Researcher: The target is 8-oxo-dGTP diphosphatase, the enzyme that clears oxidized guanine nucleotides before they can be built into DNA. The sequence used here may be one domain of it: MTEVVAALIWDQNKFMICQRPDNKARGLLWEFVGGKVEPGETKEQALVRECQEELAITLNVGEVFMDVTHEYPDLTVHLTLFHATIREGIPQKLEHNDIRWITVDEIDQYEFCPADEEILRKLKVIM
The binder is a nanobody of 113 residues, and this is the first baseline: DVQLQASGGGSVQAGGSLRLSCVASQNLSSRSIFGWYRQVPGSQRERVALIVLGDTYYAGSVEGRFTISRDNAKNSIYLQMNNLKPEDSAVYYCRAADGRAYWGQGTQVTVSS

Modelled complex:
Amino acid sequence: MTEVVAALIWDQNKFMICQRPDNKARGLLWEFVGGKVEPGETKEQALVRECQEELAITLNVGEVFMDVTHEYPDLTVHLTLFHATIREGIPQKLEHNDIRWITVDEIDQYEFCPADEEILRKLKVIM
Amino acid sequence: DVQLQASGGGSVQAGGSLRLSCVASQNLSSRSIFGWYRQVPGSQRERVALIVLGDTYYAGSVEGRFTISRDNAKNSIYLQMNNLKPEDSAVYYCRAADGRAYWGQGTQVTVSS
Repeated sequence: MTEVVAALIWDQNKFMICQRPDNKARGLLWEFVGGKVEPGETKEQALVRECQEELAITLNVGEVFMDVTHEYPDLTVHLTLFHATIREGIPQKLEHNDIRWITVDEIDQYEFCPADEEILRKLKVIM
Repeated sequence: DVQLQASGGGSVQAGGSLRLSCVASQNLSSRSIFGWYRQVPGSQRERVALIVLGDTYYAGSVEGRFTISRDNAKNSIYLQMNNLKPEDSAVYYCRAADGRAYWGQGTQVTVSS
């Protein structure tokens, strides 16, 4: 099982979504910023590193919002999504095709990766 | 503005097949995201199938039975539905996303046991 972390980064009532580049699997679909946990890292450490690498920001990592397990044909991913805010930096598109700040009401304007659908359903219910 | 017209719904017995079509009023870019959604009265719309850059994604309940495809020459998106089940009965909607989302009008699919 591959441990993956992602950030639900808030700015007031908006959160950040990122568009995958068209040359990668699930290209042009939207997701939350994150990546794999590397050996020797906590989940929080991995998330801070991924956001520095992908967005050039430093996060305040909050509580876990939700975790999901998603089965792909050749591996199983355990995704942990954390509430977060930006401590330092202005987000830059270092790896993604686009980044946007959206409200919960705007979720339906975007097509998200399959693994994120359950997360988005929960956001629409509690917010 | 882009307009989408969905068609091909109808009534069929369980085990049967239908092919839905969605025609766009103008060419959409190769980077556009197309999907088919369905809705049963009293429920939220659910994503059934998605195609983007030639890659396809399906809801687990339809995987192996439904196939989404795109014909760029005809500005059309299709949903081939095989081995239909009564629980597939719904209004089906096509959707295109290219900076903003466009929805087709629904087409009813009714599968009798």
Where do they meet?

Modeller: Every structure and binding effect we discuss is a computational prediction; none has been measured in a laboratory. Numbering simply runs along each chain, so antibody numbering schemes don't apply.

The target's site has three parts. One is greasy, with L28 and L29 on a strand and D22 and R26 in nearby loops. One is acidic, with E111 in a loop and E117 on a helix. Between them sits P114, at the helix. On the binder, V52 and L53 in CDR2 pack on the leucines, and L50 touches L29 and E111. Y57, also CDR2, covers R26, L29 and P114. R47 in the framework and R95 in CDR3 both form salt bridges with E111, and R47 reaches E117 too. In CDR1, R31 pairs with D22, while I33 packs on L28, L29 and E111.

Researcher: Start in CDR3. Give me a call on R95E: keep, cut, or indifferent?

Modeller: Cut; predicted binding worsens by a large margin. In the baseline, R95 forms a salt bridge with target E111 and H-bonds to the backbone of D108 and Q109. The model finds no reliable placement for E95. The likely reason is charge: a glutamate would face E111 with the same negative sign.

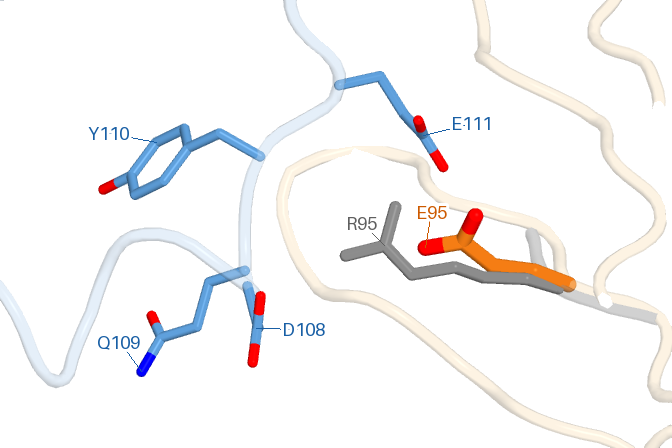
R95E laid onto the earlier design's pose, with the old side chain gray, the new one orange, and target residues D108, Q109, Y110 and E111 blue. Here and below, any dashes link polar atoms that lie close in one sampled model; the text goes by what most predictions agree on, which may be fewer bonds.

Researcher: Now CDR2, with R95 back in place. Is binding to the target enhanced by the Y57R variant?

Modeller: No, it is predicted to be greatly diminished. Y57 packs on target R26, L29 and P114 and H-bonds to the backbone of R26. With R57, the interface is no longer modelled with confidence. Arginine gives up the aromatic ring and probably brings an unwelcome positive charge close to R26.

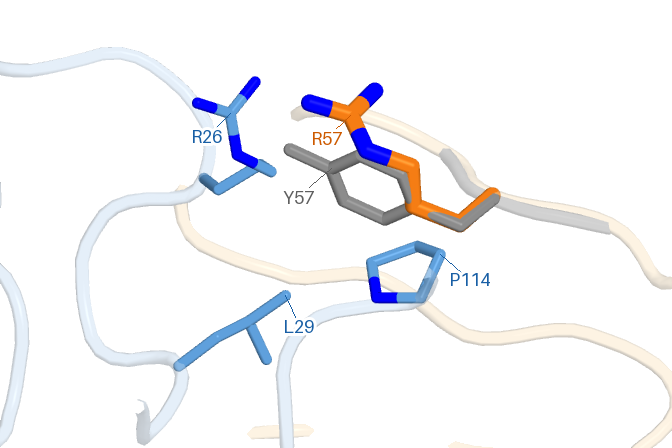
Y57R laid onto the earlier design's pose, with target residues R26, L29 and P114.

Researcher: Does A97T, in CDR3, impair binding of this binder to the target?

Modeller: No, it is predicted to improve binding, so T97 joins the baseline. The contacts explain little of this. A97 only grazes E111, and T97 makes similarly slight contact with Q109 and E111. Perhaps a small polar side chain suits these polar neighbours better than a methyl group.

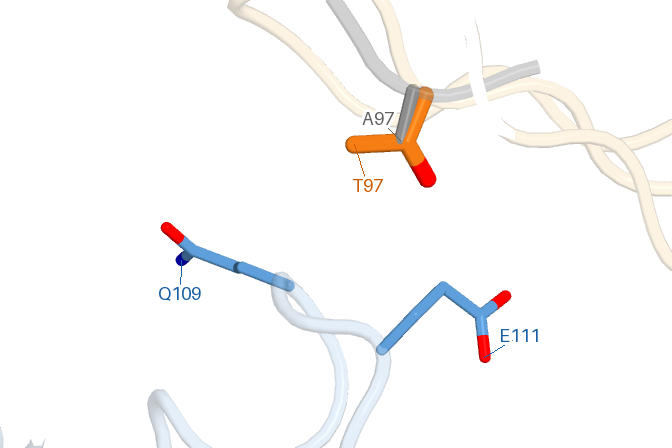
A97T beside target residues Q109 and E111.

Researcher: On that new baseline, give me a call on L50K, in CDR2: keep, cut, or indifferent?

Modeller: Keep; predicted binding improves again. L50 packs on target L29 and E111. K50 instead forms salt bridges with E111 and E117, H-bonds to the backbone of F112 and packs on P114. R47 gives up its own E111 salt bridge and F112 H-bond, so part of this is a handover. Still, a positive charge plausibly suits a spot between two glutamates.

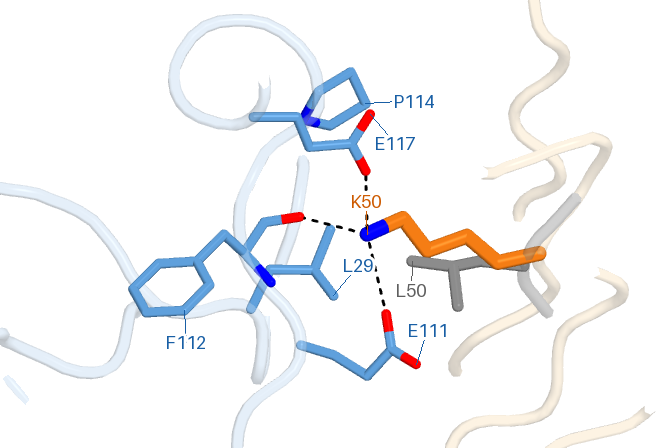
L50K beside target residues L29, E111, F112, P114 and E117.

Researcher: With K50 carried forward, is binding enhanced by the L53G variant?

Modeller: No, it is diminished, and the predicted loss is large. L53, in CDR2, packs on target D22 and L28. Glycine has no side chain to fill that space, and the model cannot settle on a pose. Lost hydrophobic contact with L28 is the likely cause.

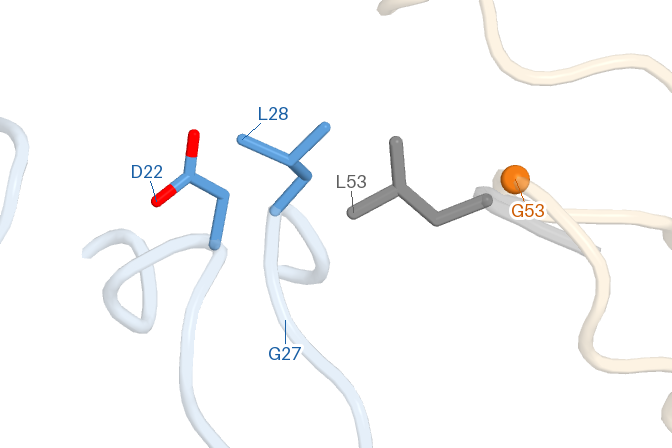
L53G beside target residues D22, G27 and L28.

Researcher: Back to position 57. Does Y57S impair binding?

Modeller: Yes, binding is predicted to be badly impaired. In this baseline Y57 packs on target R26 and P114. Serine keeps a hydroxyl but loses the ring, and no dependable pose comes out. That hints that the aromatic surface matters more than the hydroxyl.

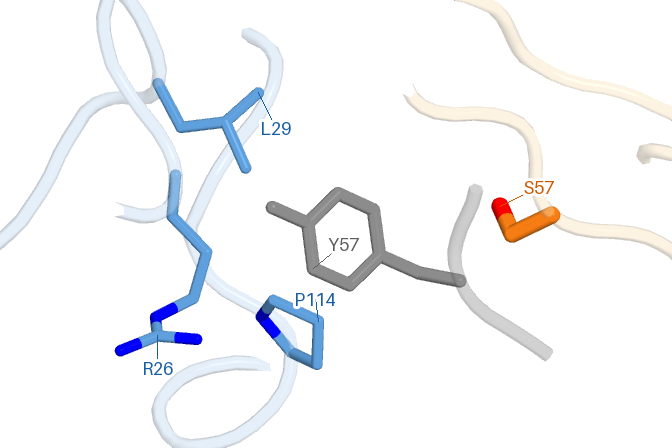
Y57S beside target residues R26, L29 and P114.

Researcher: And R95H, a milder change than the glutamate: keep, cut, or indifferent?

Modeller: Cut; this too is predicted to be far worse. R95 now H-bonds to the backbone of target D108 and Y110 and keeps its salt bridge with E111. Histidine is shorter and mostly uncharged at neutral pH, so it probably can't replace that set of contacts. Its modelled pose can't be trusted.

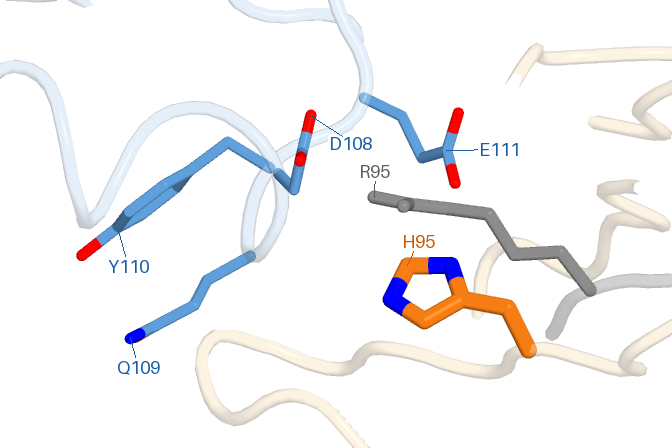
R95H beside target residues D108, Q109, Y110 and E111.

Researcher: Further along CDR3, is binding to the target enhanced by the A101P variant?

Modeller: Yes, enhanced, according to the predictions, and P101 enters the baseline. The residue itself packs on target Q109 before and after. Elsewhere, T97 gains an H-bond to E111, while I33 loses its contact with L29. Those shifts don't clearly account for the gain. Proline does restrict the backbone, so a steadier loop is one possibility.

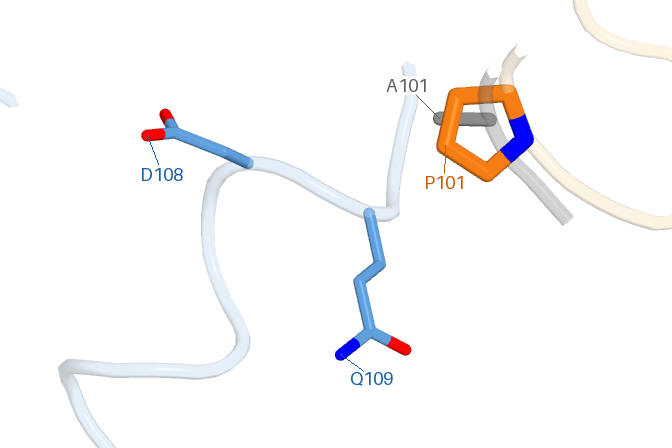
A101P beside target residues D108 and Q109.

Researcher: Does V52S, in the middle of CDR2, impair binding?

Modeller: Yes, and the predicted damage is large. V52 packs on both target leucines, L28 and L29. Serine is smaller and polar, a poor match for a greasy patch, and the binder loses its confident placement.

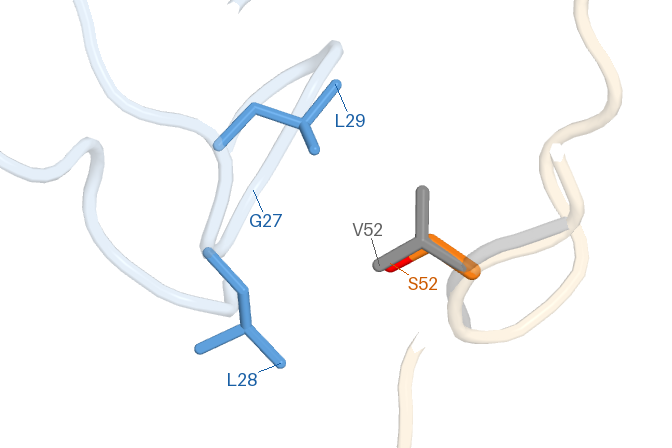
V52S laid onto the earlier design's pose, with target residues G27, L28 and L29.

Researcher: Let's revisit position 50 now that T97 and P101 are both present. K50L: keep, cut, or indifferent?

Modeller: Indifferent; predicted binding is flat, so the baseline keeps K50. The lysine's salt bridges with E111 and E117 disappear, but L50 packs on L29 and E111, and R47 recovers its E111 salt bridge and its H-bond to the F112 backbone. The two arrangements seem to compensate for each other. The lysine's earlier advantage may therefore depend on the rest of the design.

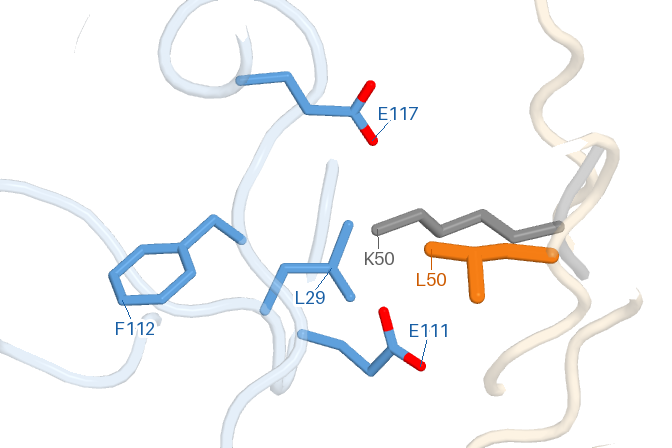
K50L beside target residues L29, E111, F112 and E117.

Researcher: Is binding enhanced by the Y57D variant?

Modeller: No, it is predicted to be much diminished. Y57 currently packs on target R26, Y72 and P114, and D57 keeps only P114. Binder D55 picks up an H-bond to the R26 backbone and R31 packs on D22, yet K50 loses its salt bridge with E117. The new contacts evidently don't make up for the missing aromatic surface.

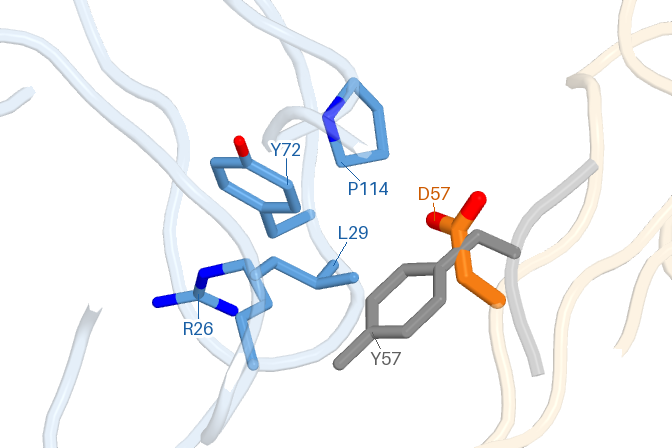
Y57D beside target residues R26, L29, Y72 and P114.

Researcher: Threonine is close to valine in shape. Does V52T impair binding?

Modeller: Yes, severely, by prediction. The contacts at stake are again L28 and L29 on the target, and T52 yields no convincing pose. Since the two side chains are so similar in size, the added polarity is the likelier problem.

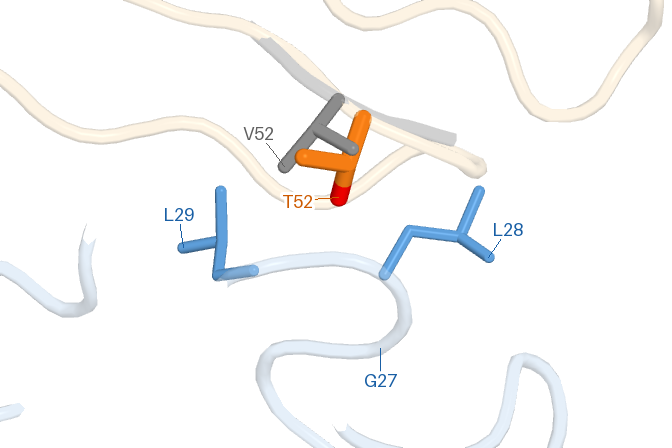
V52T beside target residues G27, L28 and L29.

Researcher: Then something larger and aromatic, V52Y: keep, cut, or indifferent?

Modeller: Cut; the predicted loss is large. Tyrosine offers plenty of surface for L28 and L29, but the model can't place it with confidence. It is much bulkier than valine, so there may be no room for it here.

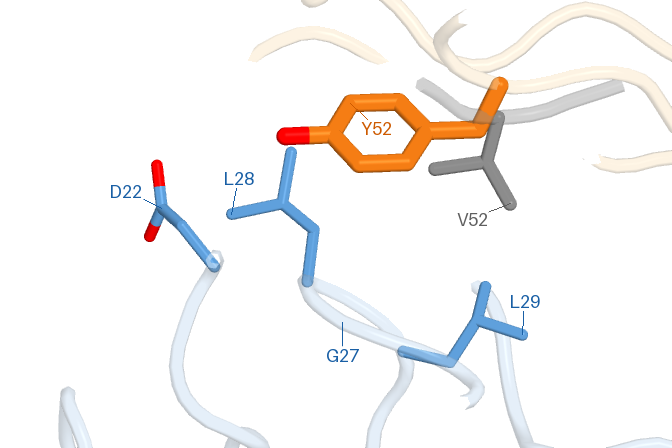
V52Y laid onto the earlier design's pose, with target residues D22, G27, L28 and L29.

Researcher: T97 sits next to an acidic residue. Is binding enhanced by the T97R variant?

Modeller: No, it is strongly diminished in the predictions. T97 packs on target E111 and H-bonds to it. An arginine could in principle pair with that glutamate, but no credible pose emerges. R95 already holds E111, and a second long, positive side chain probably crowds the spot.

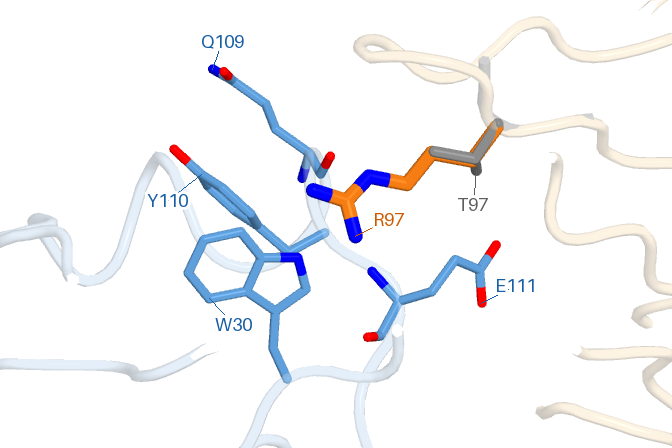
T97R laid onto the earlier design's pose, with target residues W30, Q109, Y110 and E111.

Researcher: Does V52L, which stays hydrophobic, impair binding?

Modeller: Yes, and again the predicted drop is large. Leucine is only slightly bigger than valine and just as greasy, yet the contacts with L28 and L29 are no longer modelled reliably. The fit at this position seems tight in size as well as polarity.

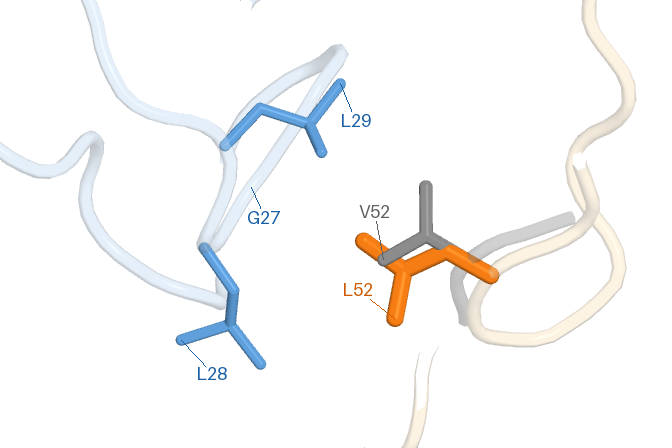
V52L beside target residues G27, L28 and L29.

Researcher: Y57G removes the side chain altogether. Keep, cut, or indifferent?

Modeller: Cut; predicted binding is far worse. Nothing is left to cover target R26, Y72 and P114, and confidence in the pose goes too. This fits the view that the ring's surface is what counts.

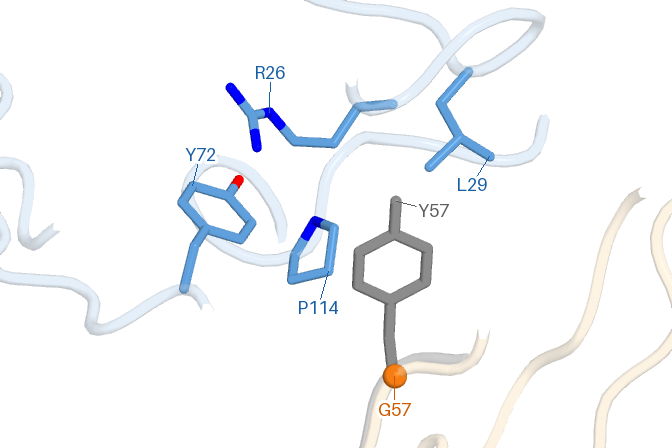
Y57G laid onto the earlier design's pose, with target residues R26, L29, Y72 and P114.

Researcher: R26 is positive. Is binding enhanced by the Y57E variant?

Modeller: No, the prediction is a large loss. Opposite charge might have favoured a glutamate near R26, but no firm pose supports such a pairing. As with aspartate, an acid doesn't seem to replace the tyrosine's packing.

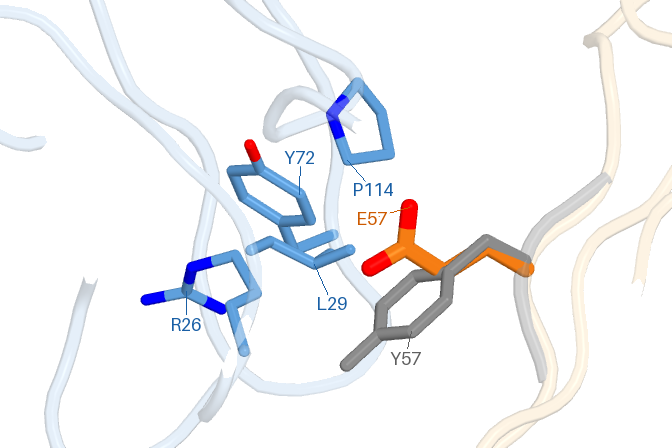
Y57E laid onto the earlier design's pose, with target residues R26, L29, Y72 and P114.

Researcher: Does L53I impair binding?

Modeller: Yes, binding is predicted to be heavily impaired. I53 still packs on target L28 but loses D22, and neighbouring V52 loses its own contact with L28. Leucine and isoleucine are equally greasy, so the difference probably lies in where the side chain branches.

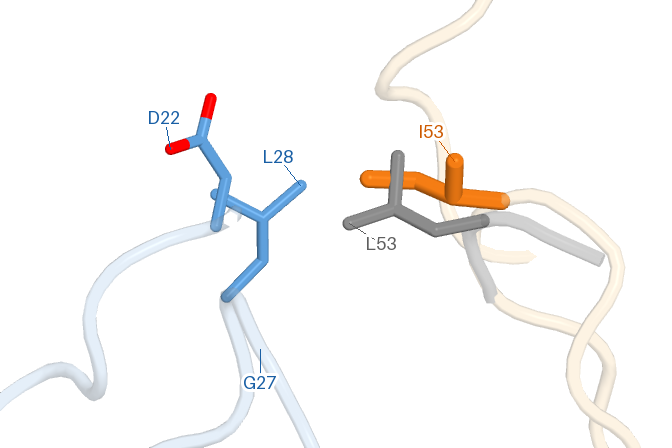
L53I beside target residues D22, G27 and L28.

Researcher: And Y57H, which keeps an aromatic ring: keep, cut, or indifferent?

Modeller: Cut; binding is predicted to worsen, though less drastically than with the other mutations at 57. H57 holds on to P114 but loses R26 and Y72. Q44 also loses R121, and T97 its H-bond to E111. A smaller, more polar ring may do only part of the tyrosine's job.

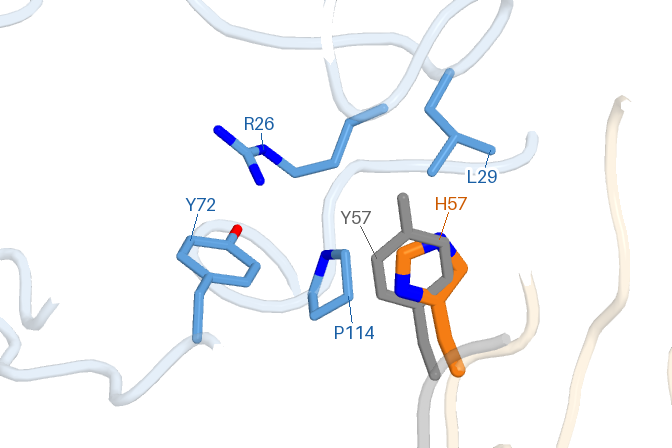
Y57H beside target residues R26, L29, Y72 and P114.

Researcher: So where does the baseline end up?

Modeller: The best design is the start plus A97T+L50K+A101P. It is predicted to bind far better than the start, with moderate confidence in the modelled interface: DVQLQASGGGSVQAGGSLRLSCVASQNLSSRSIFGWYRQVPGSQRERVAKIVLGDTYYAGSVEGRFTISRDNAKNSIYLQMNNLKPEDSAVYYCRATDGRPYWGQGTQVTVSS

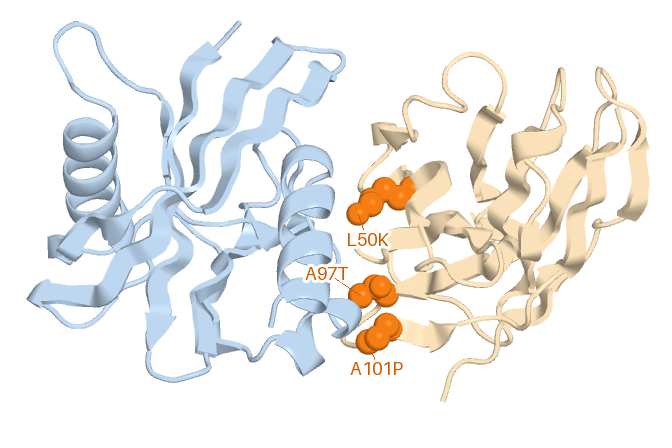
The whole final complex, with the target pale blue, the binder pale orange, and the side chains that differ from the start as orange spheres.

Researcher: What does this target want from a binder?

Modeller: The predictions favor a close hydrophobic fit on L28 and L29. Valine at 52 beats smaller, larger and polar replacements, and leucine at 53 beats both glycine and isoleucine. At 57 they favor tyrosine, covering R26, Y72 and P114. Histidine is the least harmful substitute, while charged residues, serine and glycine all cost a great deal.

Near the acidic residues, they favor arginine at 95, reaching E111 and the backbone beside it; neither glutamate nor histidine stands in for it. Position 50 is more forgiving. Lysine helps at first, but leucine does equally well once T97 and P101 are in place, with R47 taking over part of the work.

At 97, a small threonine is favored over both alanine and a bulky arginine. Proline at 101 also helps, for reasons the contacts leave open. R31, I33 and R47 touch the target too, but no mutation tests them, so their importance remains a guess. Above all, avoid polar swaps against the leucines, a negative charge facing E111, and the loss of the tyrosine at 57.